The target is V-type ATP synthase subunit F from a Thermoprotei archaeon.

Target sequence: MTIVAIGSDISIESLKILGARVLLVKDIENKDELAQIYSTILDSRAVIIEEELYKVVSNDLENILSTMSRPPLLIVVPNFKKPETDRLKELHERISLAIGVKLKWSK

Starting binder sequence: MSLKEILKKSDKEKLAKLKALLPEIFAGAVEQLVEAMKKKKYAKNGKDPYKEIAENPDEFIDLIGERSGFPKDMVEEFKKILKEN

The predicted pose of the binder on its target:
Amino acid sequence: MTIVAIGSDISIESLKILGARVLLVKDIENKDELAQIYSTILDSRAVIIEEELYKVVSNDLENILSTMSRPPLLIVVPNFKKPETDRLKELHERISLAIGVKLKWSK
Amino acid sequence: MSLKEILKKSDKEKLAKLKALLPEIFAGAVEQLVEAMKKKKYAKNGKDPYKEIAENPDEFIDLIGERSGFPKDMVEEFKKILKEN
């Protein structure tokens, strides 16, 4: 189990197509659900997690990850229902600033 | 089985949701790897992570694939996503 997807909306089930194990969270403050989340993360290489859930668990999760010799790649997604943001555009802008020119990898 | 073949077998609605999520997953993965690179000190290199991405985008995306265990065809899709403006 190398990829784990954690979210509150059913749309996260689509990540199973990529071979991800999906944890659909009903109550992030439930101790049993939290224990399952942490146990699953410990065996993973990558974690894709909904931002609102991450905000609730971030302190505990960062403490756990900091003790691991090879922690998973932690990927926070702002919104699984409406995932579109300007994050990719902002990434391209940061690359352009670092090299001092407009970046074009067109065709 | 390739990512393209996997997508063909999926429910039409699940496929649309996956396609909407991929750019966000990719952007998030890049941000995390960049932050990890910033924390490392390169005594001989000292390179800006964004400059490294610009110089060798395919190698950087391959590193994400190795780090995450993402399917090979997903990694190739990320390369396309990064290069589209």

All structures and binding effects described here come from computation, not from measurement.

The first mutant combines D48T, A54L and R67W, and computed binding goes down sharply. In the starting binder, D48 grazes the target's A98, A54 rests on its I99, and R67 lies against its L73 while hydrogen-bonding to its P71 backbone. The mutant cannot be placed reliably, so crowding by the larger leucine or tryptophan is only a guess.

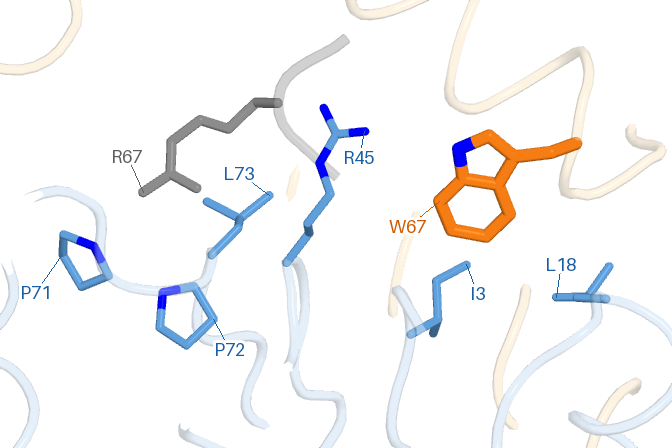
R67W laid onto the earlier pose near target R45, P71 and L73, with the old side chain gray, the new one orange and target residues blue. In every panel, a dashed line is a polar contact in that particular model; some don't hold up in repeat predictions, and the text doesn't count them.

With A20M, I53L and R67L, predicted affinity is essentially unchanged. M20 and L53 make fuller contact with the target's P83 and I95. L67 gives up arginine's contacts with target P71 and L73 but gains a backbone hydrogen bond to target R45. Gains and losses may cancel, and the starting binder remains the current lead.

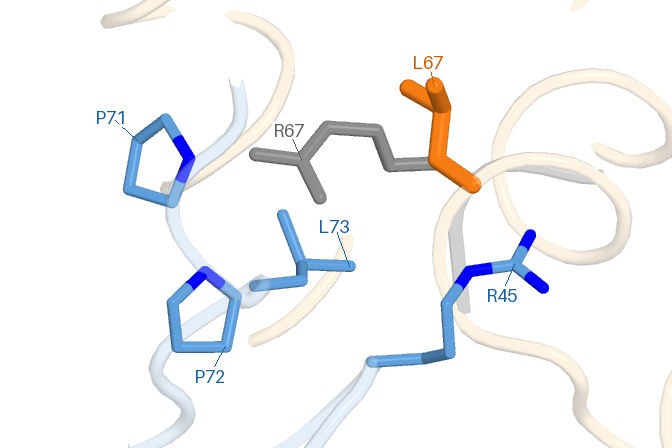
R67L beside target R45, P71 and L73.

Y50E, K51N and E66D together are predicted to destabilize the complex severely, leaving no dependable pose. The binder's Y50 had covered target L91, R94 and I95, K51 had touched target I99, and E66 had a backbone hydrogen bond to target R45. Replacing a ring with a charge beside hydrophobic side chains is a plausible cause, though it is not tested alone.

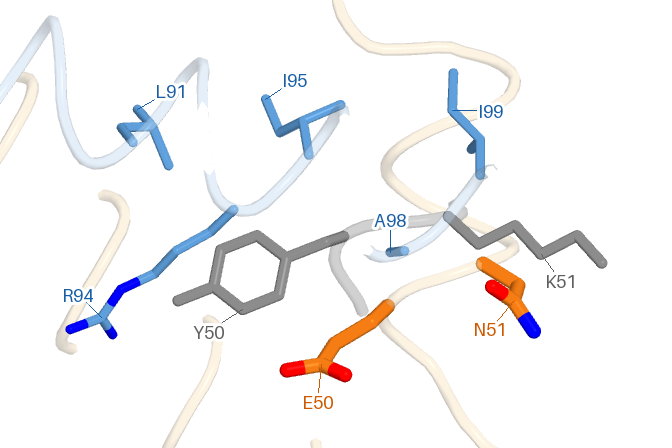
Y50E and K51N laid onto the earlier pose near target L91, R94, I95 and I99.

The mutant carrying K17Y, S68A and L82Y is expected to be a stronger binder. Where K17 met only the target's S11, tyrosine also reaches S14 and P83 and hydrogen-bonds to the F80 backbone. Y82 lies against target H92 and I95, while A68 keeps serine's marginal contacts. The added ring surface probably outweighs the lost contacts with target W105, and this mutant becomes the current lead.

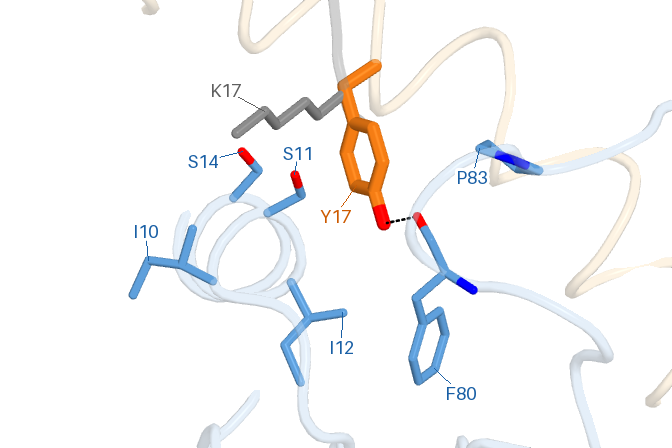
K17Y among target S11, S14, F80 and P83.

Computed binding drops steeply with L18Q and D48S. The binder's L18 had nestled among the target's S14, L15, I17 and L18, whereas glutamine offers just a hydrogen bond to the S14 backbone. Position 48 only brushes target A98 either way, so suspicion falls on the polar amide in a largely hydrophobic patch.

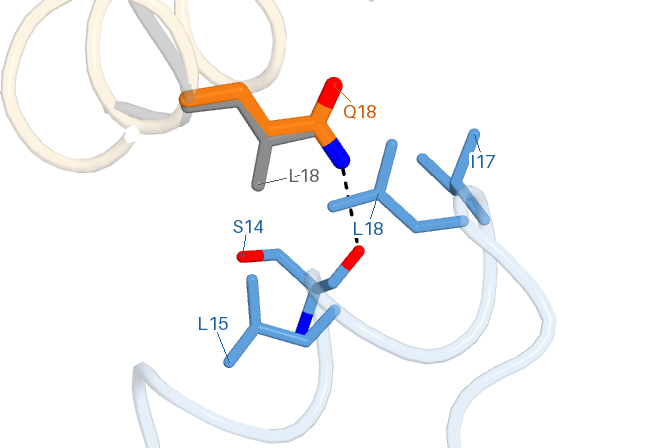
L18Q facing target S14, L15, I17 and L18.

Next come L3I and Q32V, and predicted affinity decreases. Neither residue at binder position 3 touches the target consistently. Q32 had spanned target L73 and L74, but valine meets only L73, and the binder's Y17 loses target P83. Valine may be a poor partner for this strand, since it reaches less far and its side chain cannot hydrogen-bond.

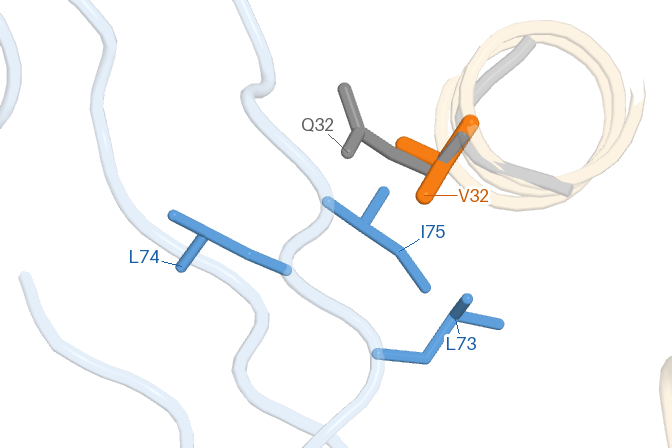
Q32V alongside target L73, L74 and I75.

L18Q, E24D and Q32S yield what is expected to be a weaker binder. Q18 again forfeits its hydrophobic contacts. E24 had touched target P83, E84 and R87 and bonded to the T85 backbone, while the shorter aspartate has only a backbone hydrogen bond to R87. S32 gains a hydrogen bond to the target's L74 backbone, which apparently cannot offset these losses.

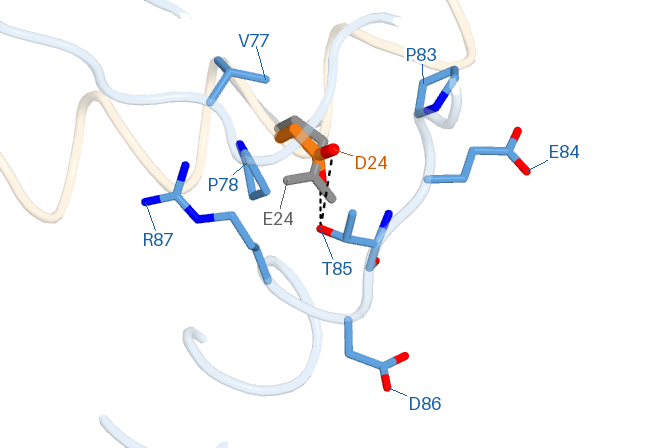
E24D near target P83, E84, T85 and R87.

Swapping in V30Y, Y50A and G69L lowers computed binding drastically, and no trustworthy pose emerges. The binder's V30 and Y50 had shared the target's L91, with Y50 also covering R94 and I95, and G69 had skimmed target T2, I3 and R45. Alanine strips away the ring, and the other swaps add bulk that may not fit, so any of them could be responsible.

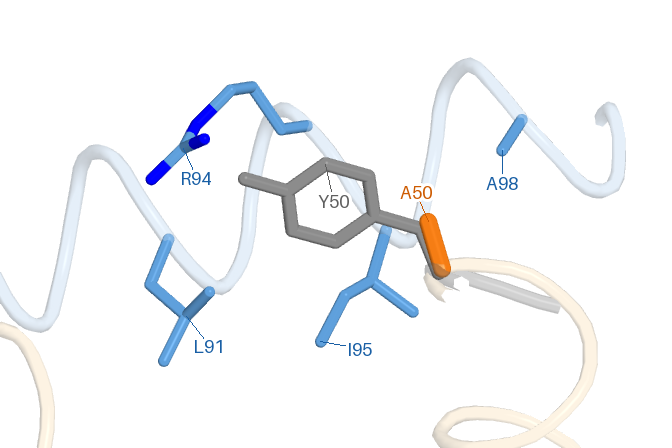
Y50A laid onto the earlier pose near target L91, R94 and I95.

E31Q, K51R and R67K are predicted to destabilize the complex. Neutral Q31 cannot keep glutamate's salt bridges to target R87 and R94. K67 loses the hold on target P71 and L73, and R51 merely moves from target A98 to I99. Even conservative swaps can remove a charge or a well-placed hydrogen bond donor, which likely explains the decline.

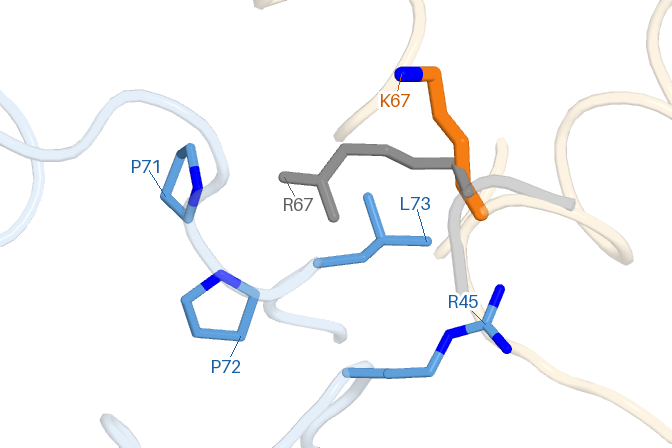
R67K near target R45, P71 and L73.

With L33F, A54G and R67Y, predicted affinity increases. Y67 preserves arginine's links to target P71 and L73, adds contact with R70, and makes backbone hydrogen bonds to R45 and R70. F33 only grazes target L73, G54 loosens its contact with target I99, and E31 loses its bridge to target R94. Tyrosine is the likeliest contributor, though it is not isolated, and all three swaps enter the current lead.

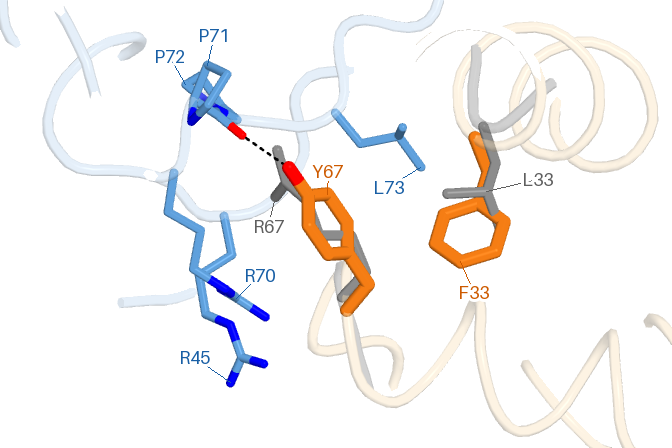
R67Y and L33F with target R45, R70, P71 and L73.

The pair E24D and A27V sends computed binding far down. The binder shifts: D24 keeps the salt bridge to target R87 but exchanges T85 for V77 and P78, and V27 meets target E90 and L91 instead of R87. The binder's Y17, L18 and L21 all lose contacts. Perhaps the shorter acid pulls this helix out of place, although valine could contribute.

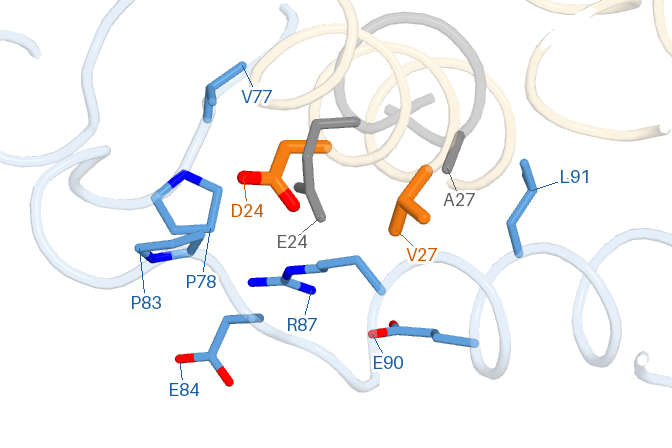
E24D and A27V near target V77, P78, R87, E90 and L91.

The mutant with L18Q, A27V and Q32S is expected to be a weaker binder. V27 adds target L88 to alanine's contact with R87, and S32 again bonds to the target's L74 backbone. Q18, however, retains only target I17 from the patch that leucine filled, making it the probable liability.

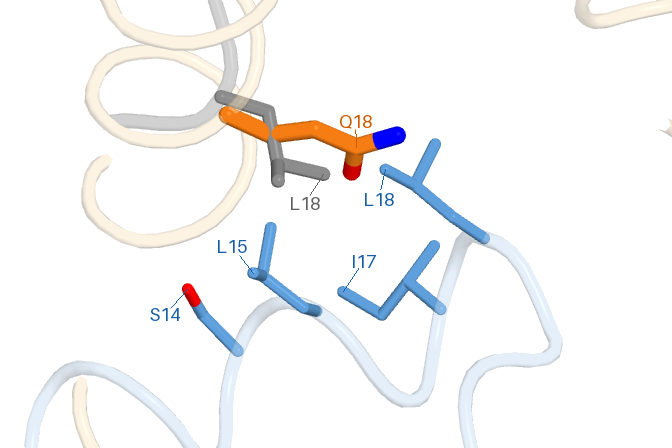
L18Q opposite target S14, L15, I17 and L18.

Y67W with P71A is predicted to destabilize the complex greatly. In a shifted pose, tryptophan sits against target I48 and I75, abandoning tyrosine's hydrogen bonds to R45, R70 and P71. At the binder's own position 71, alanine loses proline's faint contacts with target I3 and L18. The larger ring may not fit tyrosine's site, or removing proline may loosen the binder's loop.

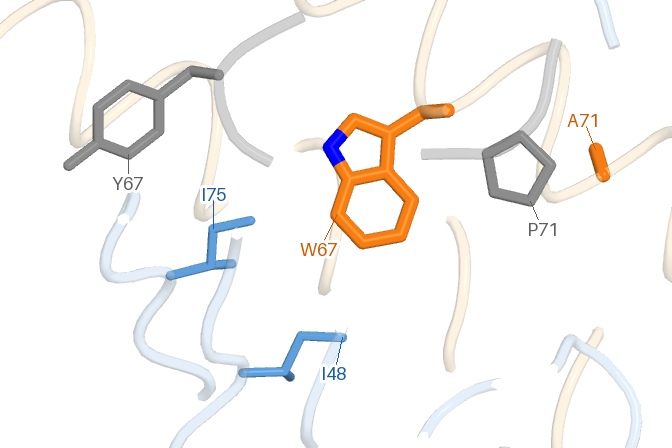
Y67W and P71A near target I48 and I75, with the old binder laid onto the new pose.

Predicted affinity decreases with Y17F, K51R and Y67S. Lacking the hydroxyl, F17 still touches target S11 and F80 and picks up I12, but loses P83 and the hydrogen bond to F80. S67 just brushes target R45. R51 improves contact with target A98 and I99, so the altered tyrosines are the more likely causes.

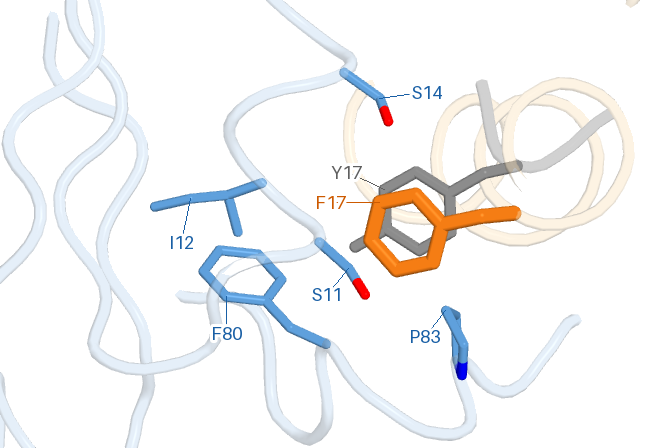
Y17F among target S11, I12, F80 and P83.

K40N, Y67W and I81K produce what is expected to be a much weaker binder. W67 keeps target R45 and L73 but loses R70 and P71. N40 and K81 give up slight contacts with target S69 and R70 and with target L88, respectively. Every mutant with W67 has fared badly, suggesting that an aromatic ring is not sufficient here, though other swaps always accompany it.

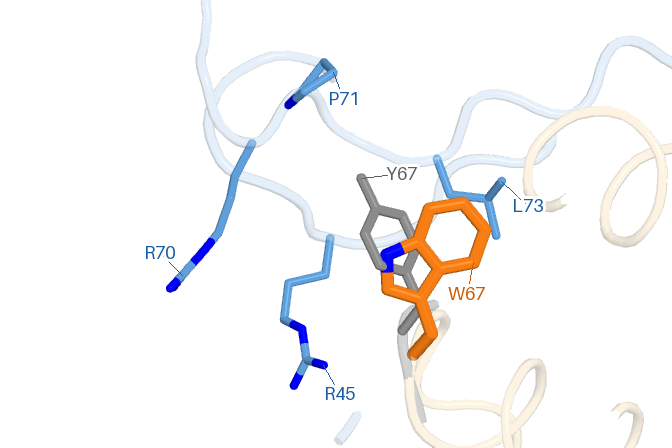
Y67W beside target R45, R70, P71 and L73.

Computed binding plunges with I25G, A29N and F70L, and the complex has no reliable arrangement. These binder positions had covered hydrophobic target strands: I25 at I48, A29 at I75, and F70 at I3 and A46. Deleting a side chain, introducing an amide and removing a ring could each spoil that fit.

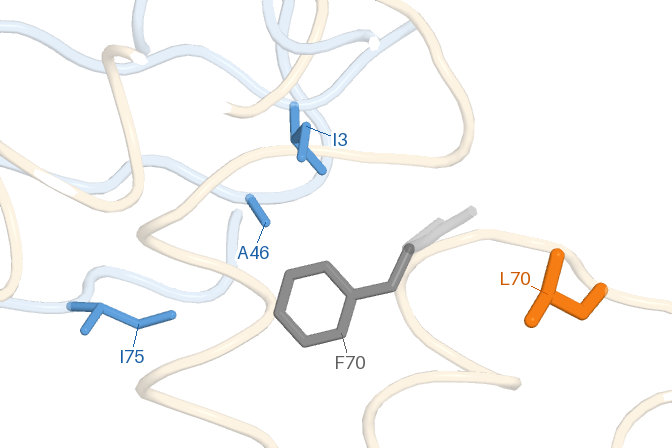
F70L laid onto the earlier pose near target I3, A46 and I75.

A27V and Q32S are predicted to stabilize the complex. Valine extends alanine's contact from target R87 to L88. Serine keeps target L73 and trades glutamine's contact with L74 for a hydrogen bond to its backbone. The binder's I25 and F70 also gain target I75, and F33 settles against target L73, suggesting closer seating. Both swaps join the current lead. An earlier mutant differed from this one only by L18Q, so that swap accounts for its lower predicted affinity.

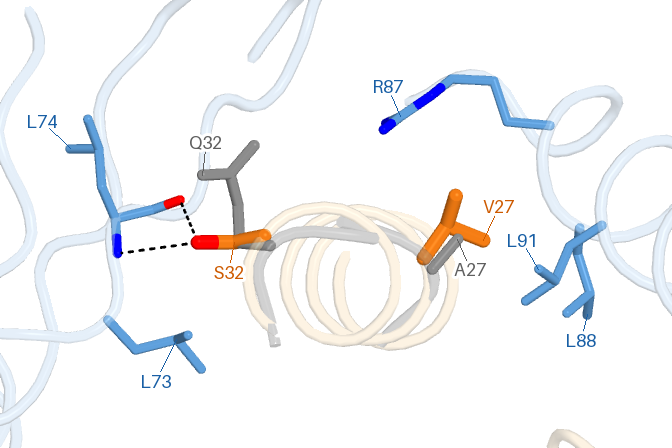
A27V and Q32S with target L73, L74, R87 and L88.

With A20E and A68R, predicted affinity decreases steeply. E20 loses alanine's light touch on target P83. R68 keeps target L73 and adds a hydrogen bond to the target's P71 backbone, yet the binder's Y17 loses P83 and its bond to F80, and its L18 loses target I17. One or both new charges may unseat that helix, though the contacts do not show which.

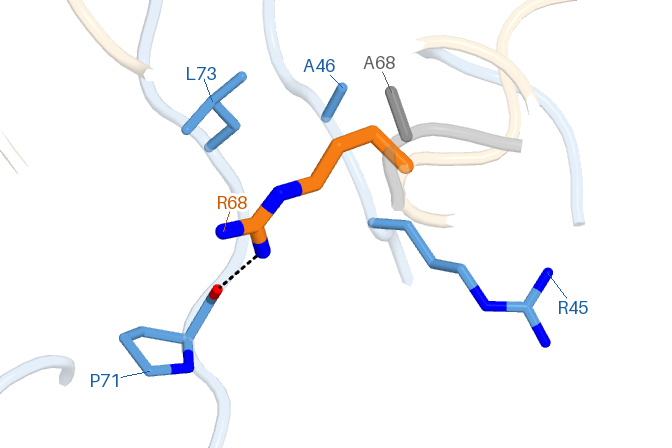
A68R near target R45, A46, P71 and L73.

The best design overall carries K17Y, A27V, Q32S, L33F, A54G, R67Y, S68A and L82Y. It has a confidently modelled interface and is expected to be a much stronger binder than the start.

Final binder sequence: MSLKEILKKSDKEKLAYLKALLPEIFVGAVESFVEAMKKKKYAKNGKDPYKEIGENPDEFIDLIGEYAGFPKDMVEEFKKIYKEN

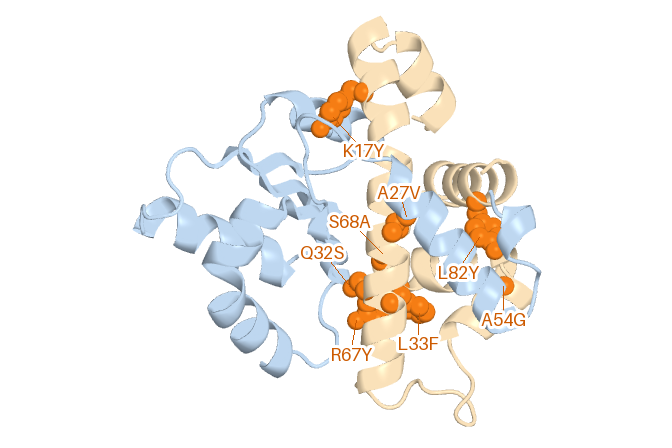
The whole final complex, with the target pale blue, the binder pale orange and side chains that differ from the start as orange spheres.

For this target, the predictions favor a hydrophobic core supplied largely by the binder's second helix. The best-supported choice is leucine at binder position 18, against target L15 and I17. The binder's L21 covers target L15, F80 and P83, while I25, A29 and F70 cover target I3, I48 and I75. Nonpolar F26, V27 and V30 meet target L88 and L91.

Around that core, the predictions favor side chains that combine surface contact with hydrogen bonding. Tyrosine suits binder position 17 beside target F80, position 50 over target L91, R94 and I95, position 67 along the target's R70 to L73 stretch, and position 82 at target H92 and I95. Glutamates at binder positions 24 and 31 pair with target R87, and a small polar serine at 32 bonds to the target's L74 backbone.

The clearest swap to avoid is glutamine at binder position 18. On less certain evidence from combined swaps, the predictions also disfavor shortening E24, neutralizing E31, removing the ring at 50, placing tryptophan at 67, thinning the hydrophobic core, and introducing the charged pair E20 and R68.